Substitutions in a Nanobody Designed Against Ribonuclease VapC

The target, ribonuclease VapC from Halobacteriales: MLFLDTSAILAYKRDESDAVSYLDDNEPWFTSTICIYEFVNGAMWRDDISAHVARQSIGGVRSIDLSETVAMEAARIQNELRHGGDEMSVRDLLIAATARSTGAELVVADEDFETEYLTDLMTVTNLRN

The starting binder, a nanobody of 118 residues: QVQLQESGGGLVQPGGSLRLSCAASGSVSSIKHVGWYRQVPGKERELVATIYDDGDTHFADSARGRFTISRGNAKNTVYLQMNNLKPEDTAVYYCWSLVQNDAPRLTWGQGTQVTVSS

In silico complex, binder last:
Amino acid sequence: MLFLDTSAILAYKRDESDAVSYLDDNEPWFTSTICIYEFVNGAMWRDDISAHVARQSIGGVRSIDLSETVAMEAARIQNELRHGGDEMSVRDLLIAATARSTGAELVVADEDFETEYLTDLMTVTNLRN
Amino acid sequence: QVQLQESGGGLVQPGGSLRLSCAASGSVSSIKHVGWYRQVPGKERELVATIYDDGDTHFADSARGRFTISRGNAKNTVYLQMNNLKPEDTAVYYCWSLVQNDAPRLTWGQGTQVTVSS
């Protein structure tokens, strides 16, 4: 059971062997509504398609809304990380906090995603490491 | 809060059938998705089937064509119909649900044993 960052969705859509192998062995797949926006907006521009067509192209991935409870928890995590000098981007933190709330494994495929700050808090895999 | 209770497991001969039930109680209106995992001792849990809040379904390759998943009329029960059972289907079967009220949360049942042997 996986919670996918936009980078992992894109790696899968590009037929990258690591992403295809890992995701196909670990269903079902969830993502953030933030990641739905990023994928759909990018696909509309890149492929000149409607938002609806873009969303249907990843219909196997189910979205999870950002809740106020999760946003509050993300704020507490960021405050603790700042005290350690380890501040994350707001985007990455909100995605990670949503994934952490579910208990699903967060999967990213982005060498710039600061997954090392999360390893004590949740199960996370970066396919680029 | 949502609690899940599985039932319908047991011993069956190869080629036989079982129907597993997952009964939900508590804040059942918060349930989005329901599915089944199974676990062979010493291995990770693996997906068997999912039914989503829109009624769409998904099956692992090992289950496709042999198993069906459905919601009961009462809406708080999900069924897994398992046909043409094989020895490799022997596992503990866990019901899970994604609950979304104030935060998204996975909830698991206690499991029910399925044993397929001659």
């Amino acid at each position: 059971m996986l919670f996918l960052d936009t980078s992992a969705i894109l790696a899968y859509k590009r037929d990258e062997s690591d992403a295809v192998s890992y995701l196909d062995d670990n269903e079902p797949w969830f993502t953030s509504t933030i990641c739905i926006y990023e994928f759909v907006n990018g696909a509309m521009w890149r492929d000149d398609i409607s938002a609806h067509v873009a969303r249907q192209s990843i219909g196997g991935v189910r979205s999870i809304d950002l809740s106020e409870t999760v946003a509050m928890e993300a704020a507490r995590i960021q405050n603790e990380l700042r005290h350690g000098g380890d501040e994350m981007s707001v985007r990455d933190l909100l995605i990670a906090a949503t994934a952490r709330s579910t208990g699903a494994e967060l999967v990213v495929a982005d060498e710039d995603f600061e997954t090392e700050y999360l390893t004590d808090l949740m199960t996370v895999t970066n396919l680029r490491n | 809060q949502v609690q899940l209770q599985e039932s319908g497991g047991g011993l069956v001969q190869p080629g036989g059938s079982l129907r597993l039930s997952c009964a939900a109680s508590g804040s059942v209106s918060s349930i989005k998705h329901v599915g089944w995992y199974r676990q062979v001792p010493g291995k990770e849990r693996e997906l068997v089937a999912t039914i989503y809040d829109d009624g769409d379904t998904h099956f692992a390759d090992s289950a496709r064509g042999r198993f069906t998943i459905s919601r009961g009329n009462a809406k708080n029960t999900v069924y897994l119909q398992m046909n043409n059972l094989k020895p490799e289907d022997t596992a503990v079967y866990y019901c899970w649900s994604l609950v979304q009220n104030d935060a998204p949360r996975l909830t698991w049942g206690q499991g029910t044993q399925v044993t397929v042997s001659s």

Residues are numbered sequentially along each chain, not by an antibody scheme. No binder described here was made or assayed, and all structures and binding effects are computed predictions.

The site on the target combined loop residues (Met1, Glu27, Pro28, Asp65, Ser67), strand residues (Phe30, Arg62, Ile64) and helical residues (Thr69, Ser101, Thr102). The binder's CDR2 faced the target's Arg62 and Glu27, while its CDR3 ran from Phe30 and Ile64 toward the helices. His33 of CDR1 also met Phe30, and the binder's framework residues Tyr37, Leu47 and Trp108 lay around the target's Met1, Glu27 and Pro28. Each step was compared with the incumbent, the best design up to that point, which at first was the starting binder.

Step 1. D56S was combined with Q100N. The binder's Asp56, in CDR2, formed a salt bridge with the target's Arg62, and Gln100, in CDR3, only grazed the target's Ile64 and Asp65. In this variant, the predicted bond with the target was far weaker than in the incumbent, and the pair was dropped. No reliable pose emerged. Serine cannot offset an arginine's charge, so loss of the salt bridge was a plausible cause, although the effect of shortening Gln100 could not be separated from it.

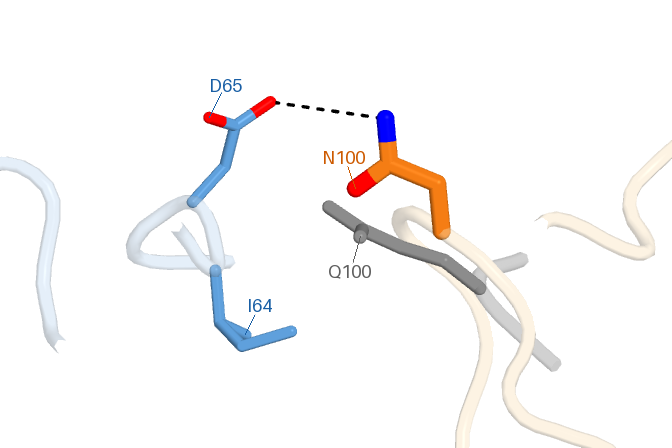
Q100N beside the target's Ile64 and Asp65, with the old side chain in gray, the new one in orange and target residues in blue. Each close-up shows one of several predicted models, with close polar atoms joined by dashes; only those that persist from model to model count as bonds in the text.

Step 2. The next substitution was Y52K, in CDR2, where the binder's Tyr52 rested against the target's Arg62. It was predicted to hurt binding severely and was not kept. The variant could not be placed on the target with confidence. Lysine lacks tyrosine's rigid phenolic group, which may have been needed to seat the arginine, and it also brings a like charge close by.

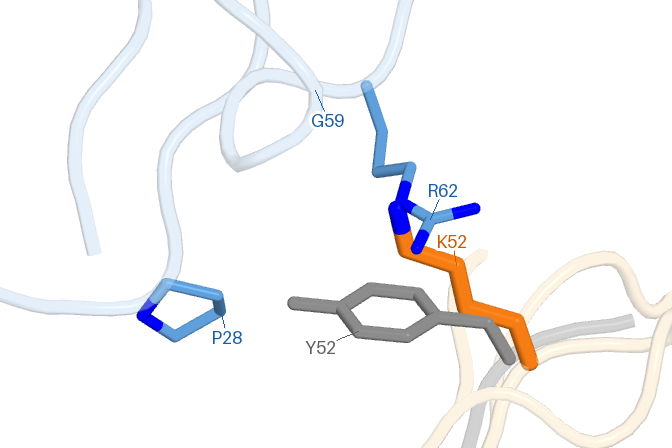
Y52K laid onto the earlier design's pose, with the target's Pro28, Gly59 and Arg62.

Step 3. D54F put an aromatic ring in place of the binder's Asp54, another CDR2 residue salt-bridged to the target's Arg62. Following this substitution, predicted binding was greatly reduced, and the incumbent stood. The binding geometry was left uncertain. A ring can stack against an arginine, but this position apparently called for a small, negatively charged partner.

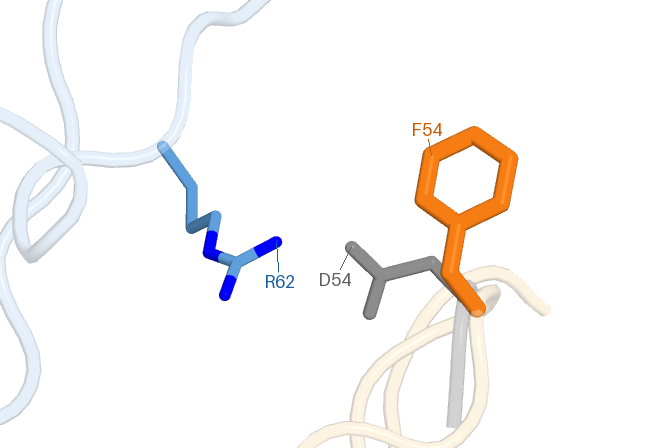
D54F laid onto the earlier design's pose, near the target's Arg62.

Step 4. D54Y was paired with D102G. Asp54 was the binder's ionic partner for the target's Arg62, while Asp102, in CDR3, hydrogen-bonded through its backbone to the target's Ser67. Owing to these substitutions, the modelled complex weakened sharply, and neither was retained. No dependable pose was found. Tyrosine removed a charge and glycine may have loosened CDR3, but this step could not apportion the loss between them.

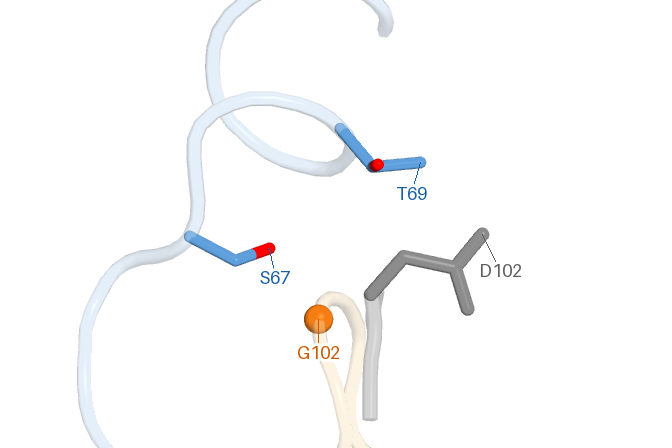
D102G with the target's Ser67 and Thr69.

Step 5. D54Y was then made alone, replacing the aspartate that paired with the target's Arg62 and leaving the binder's Asp102 intact. This variant's computed hold on the target was much weaker than the incumbent's, so it was discarded. Its pose was again uncertain. D54Y was thus enough to cause a large loss, and the previous step revealed little about D102G. With phenylalanine and tyrosine faring alike, a hydroxyl seemed no replacement for the carboxylate.

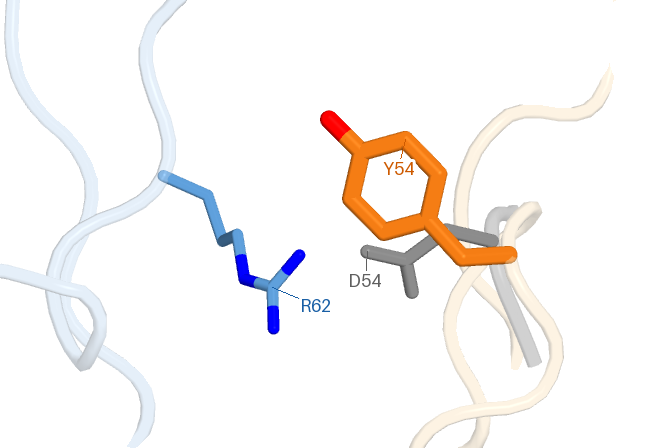
D54Y laid onto the earlier design's pose, beside the target's Arg62.

Step 6. D102K reversed the charge of the binder's Asp102, whose backbone bonded to the target's Ser67. It was expected to harm binding greatly and was set aside. No trustworthy arrangement of the complex resulted. The contacts did not explain this, since lysine offers the same backbone groups. The aspartate side chain may have helped shape CDR3, as aspartates often do in turns.

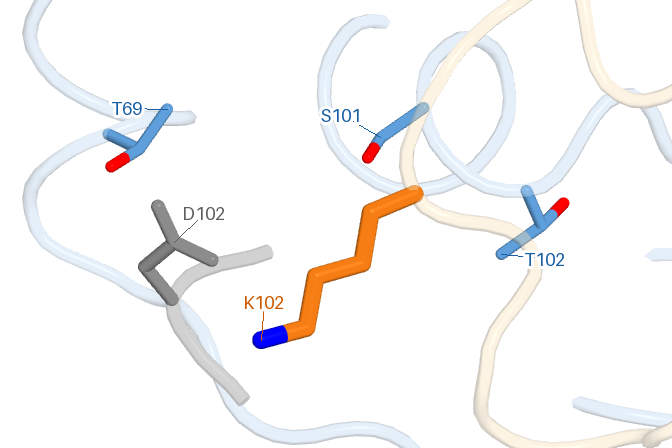
D102K laid onto the earlier design's pose, with the target's Thr69, Ser101 and Thr102.

Step 7. A103P and P104K together moved a proline one place earlier in CDR3. The binder's Ala103 touched the target's Thr69. Pro104 nestled against the target's Ile64, Ser101 and Thr102, and its backbone hydrogen-bonded to Ser101. After these substitutions, predicted binding fell steeply, and the incumbent remained. The variant had no well-defined pose. Proline restricts the backbone, so moving it probably reshaped the loop, and lysine may have fitted poorly where a compact ring had been. Neither effect was isolated.

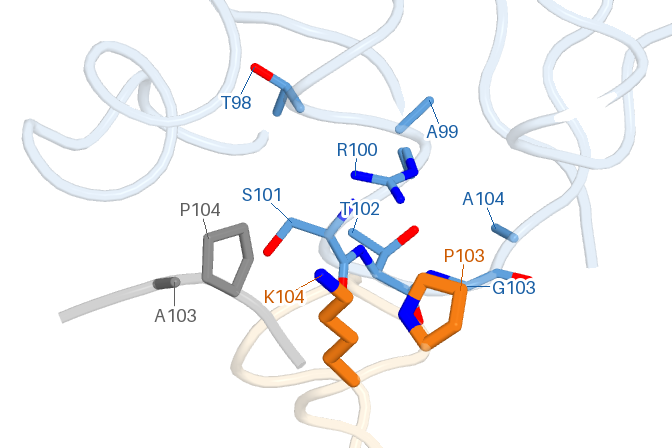
A103P and P104K laid onto the earlier design's pose, along the target's segment from Thr98 to Ala104.

Step 8. Y52F removed only the hydroxyl from the binder's tyrosine lying against the target's Arg62. With this substitution, the complex was predicted to weaken greatly, and tyrosine was kept. The pose became unreliable. No hydrogen bond from Tyr52 to the target had been identified, so the contacts did not account for so large an effect. Taken with Y52K, the result suggested that the whole phenolic group mattered, perhaps by organizing CDR2 around the arginine.

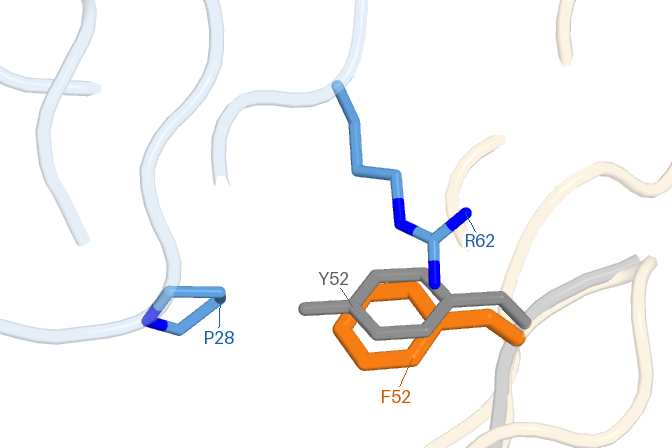
Y52F with the target's Pro28 and Arg62.

Step 9. L98F enlarged the binder's Leu98, a CDR3 residue in nonpolar contact with the target's Phe30 and Ile64. In the L98F variant, the modelled association was far weaker than in the incumbent, and the substitution was rejected. No convincing pose was obtained. Since both side chains are hydrophobic, shape was the likelier problem: a broad, rigid ring may not have fitted the space that leucine occupied.

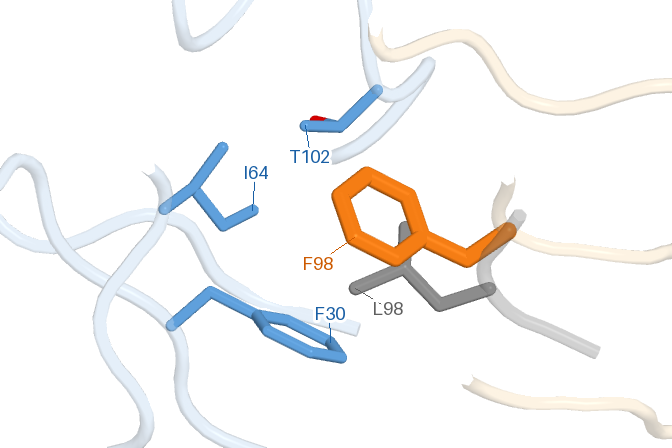
L98F with the target's Phe30, Ile64 and Thr102.

Step 10. L106I exchanged one isomer for another in CDR3. The binder's Leu106 lay against the target's Met1 and Thr102 and shared a backbone-to-backbone hydrogen bond with Thr102. The substitution was predicted to help binding greatly, and this variant became the incumbent. Ile106 kept the Met1 contact and the hydrogen bond, though it no longer packed against Thr102 in this model. Its own contacts therefore did not explain the gain. Isoleucine branches at the beta carbon and favors an extended backbone, which may have steadied the loop against the target. Consistent with this, the backbone of the binder's Pro104 now also bonded to that of Thr102.

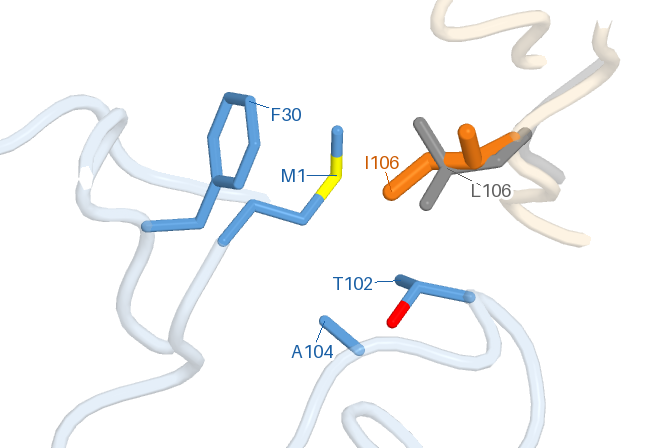
L106I with the target's Met1, Phe30, Thr102 and Ala104.

Step 11. A103G and P104L were made together on the new incumbent. The binder's Ala103 met the target's Thr69, while Pro104 fitted against Ile64, Ser101 and Thr102 and made backbone hydrogen bonds to the latter two. Following the substitutions, computed binding was much reduced, and they were abandoned. The variant's position on the target was unresolved. Both changes give the backbone more freedom, so the loop may have lost the shape that presented those bonds. As in step 7, the two positions could not be judged separately.

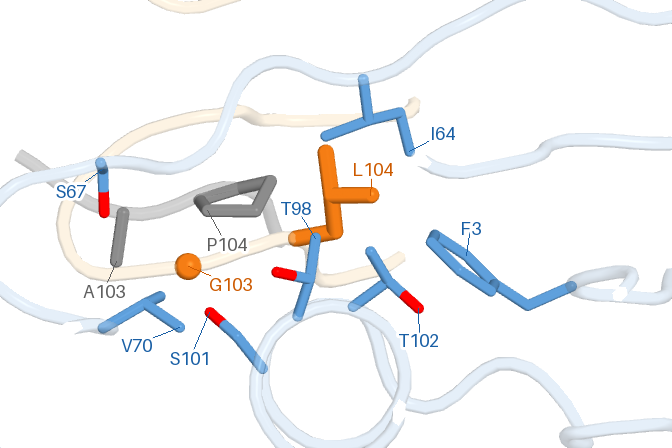
A103G and P104L laid onto the earlier design's pose, among target residues including Ile64, Val70, Ser101 and Thr102.

Step 12. H58L was combined with Q100E. The binder's His58, in CDR2, touched and hydrogen-bonded to the target's Glu27, while Gln100 lay at the fringe of Ile64 and Asp65. Owing to this pair, the predicted complex strengthened, and both joined L106I in the incumbent. Leu58 gave up the hydrogen bond but lay against both Glu27 and Pro28. Glu100, like the glutamine, scarcely reached Ile64 and Asp65. Nonpolar contact with the proline ring and the glutamate's carbon chain may have outweighed the lost bond, but neither substitution was made alone, so the credit belonged to the pair.

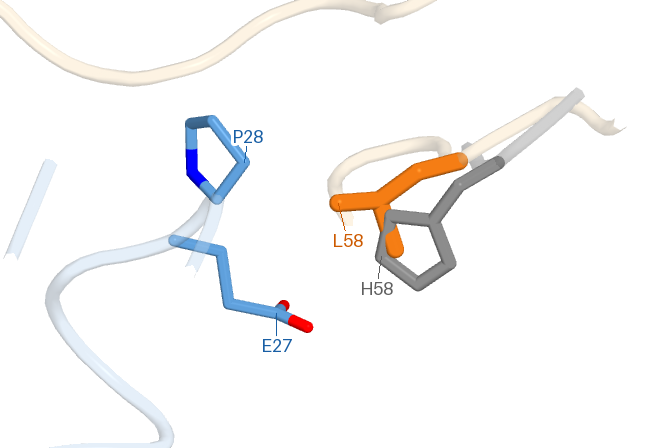
H58L with the target's Glu27 and Pro28.

Step 13. Y52L was paired with I106W. The binder's Tyr52 still rested against the target's Arg62, and in this incumbent Ile106 contacted both Met1 and Thr102 while keeping its backbone bond to Thr102. The variant's predicted grip on the target was far weaker than the incumbent's, and it was dropped. No secure pose was found. Losing the tyrosine could have sufficed, given steps 2 and 8. Tryptophan may also have been too bulky at 106, but that remained unproven.

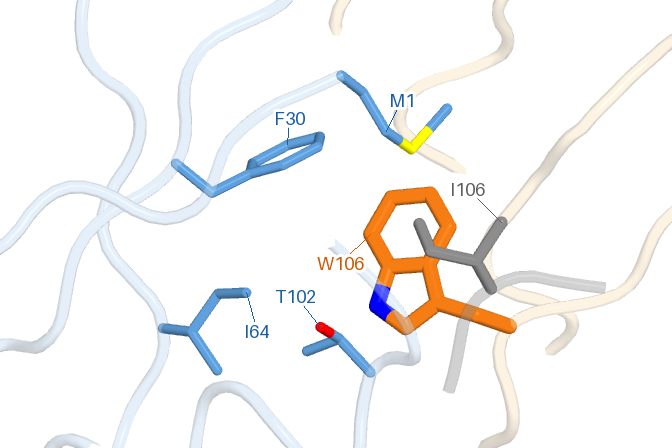
I106W laid onto the earlier design's pose, with the target's Met1, Phe30, Ile64 and Thr102.

Step 14. D102L and A103L placed adjacent leucines in CDR3. The backbone of the binder's Asp102 by now hydrogen-bonded to the target's Ser67 and Thr69, and Ala103 touched Thr69. The pair was predicted to impair binding badly and was not carried forward. The pose was again in doubt. Removing the aspartate may have disturbed the loop, as proposed in step 6, or leucine at 103 may have crowded Thr69.

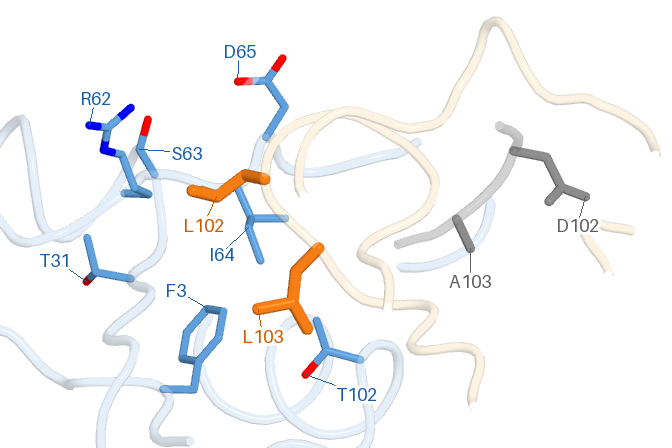
D102L and A103L laid onto the earlier design's pose, near target residues including Arg62, Ile64, Asp65 and Thr102.

Step 15. D54L and L58V both altered CDR2, where the binder's Asp54 formed its salt bridge with the target's Arg62 and Leu58 covered Glu27 and Pro28. After these substitutions, predicted binding was sharply reduced, and the incumbent was retained. Leu54 made no consistent contact with the target, while the shorter Val58 merely brushed Glu27 and no longer reached Pro28. The loss agreed with the other uncharged replacements of Asp54, although valine's reduced reach may have contributed.

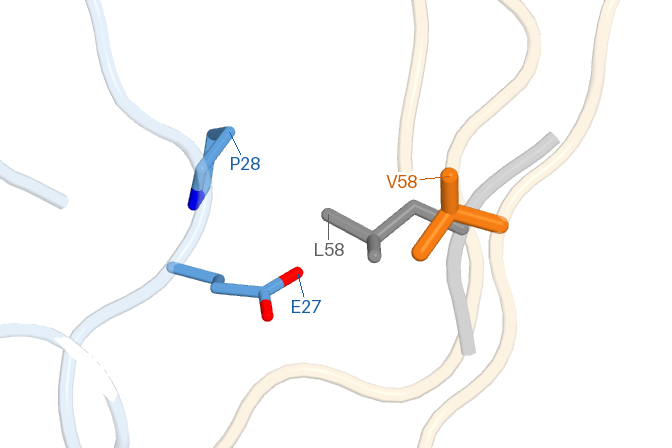
L58V with the target's Glu27 and Pro28.

The best design was the incumbent from step 12, carrying H58L, Q100E and L106I. It was predicted to bind far better than the starting nanobody, and its interface was modelled with confidence.

Its sequence was: QVQLQESGGGLVQPGGSLRLSCAASGSVSSIKHVGWYRQVPGKERELVATIYDDGDTLFADSARGRFTISRGNAKNTVYLQMNNLKPEDTAVYYCWSLVENDAPRITWGQGTQVTVSS

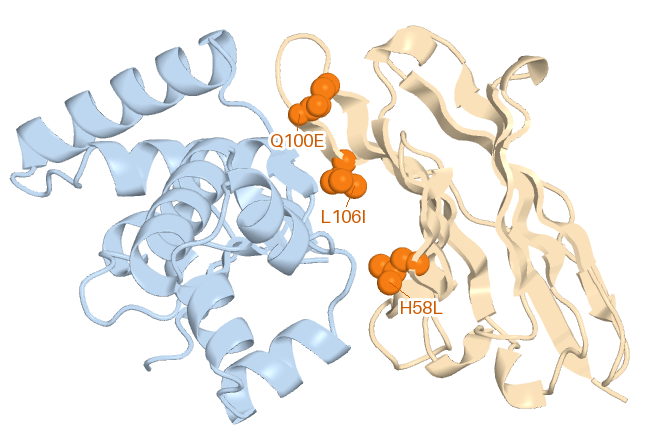
The whole final complex, with the target in pale blue, the binder in pale orange and the side chains that differ from the start as orange spheres.

The predictions favored a binder that met the target's Arg62 with carboxylates at 54 and 56 and a tyrosine at 52. The evidence was firmer for Asp54 and Tyr52, since Asp56 was replaced only in a pair. Across the target's Met1, Phe30, Ile64 and Thr102, they favored aliphatic side chains of moderate size: leucine at 98 and, notably, isoleucine at 106. Between these, the binder's Asp102, Ala103 and Pro104 were best left intact, presenting backbone hydrogen bonds to the target's Ser67, Thr69, Ser101 and Thr102. Leucine at 58, against the target's Glu27 and Pro28, was favored in combination with glutamate at the peripheral position 100. The binder's His33, Tyr37, Leu47, Trp96 and Trp108 completed the interface but were never varied. The changes to avoid, by these predictions, were uncharged replacements for the aspartates at Arg62, lysine or even phenylalanine at 52, phenylalanine at 98, lysine at 102, and substitutions likely to reshape CDR3 around its proline.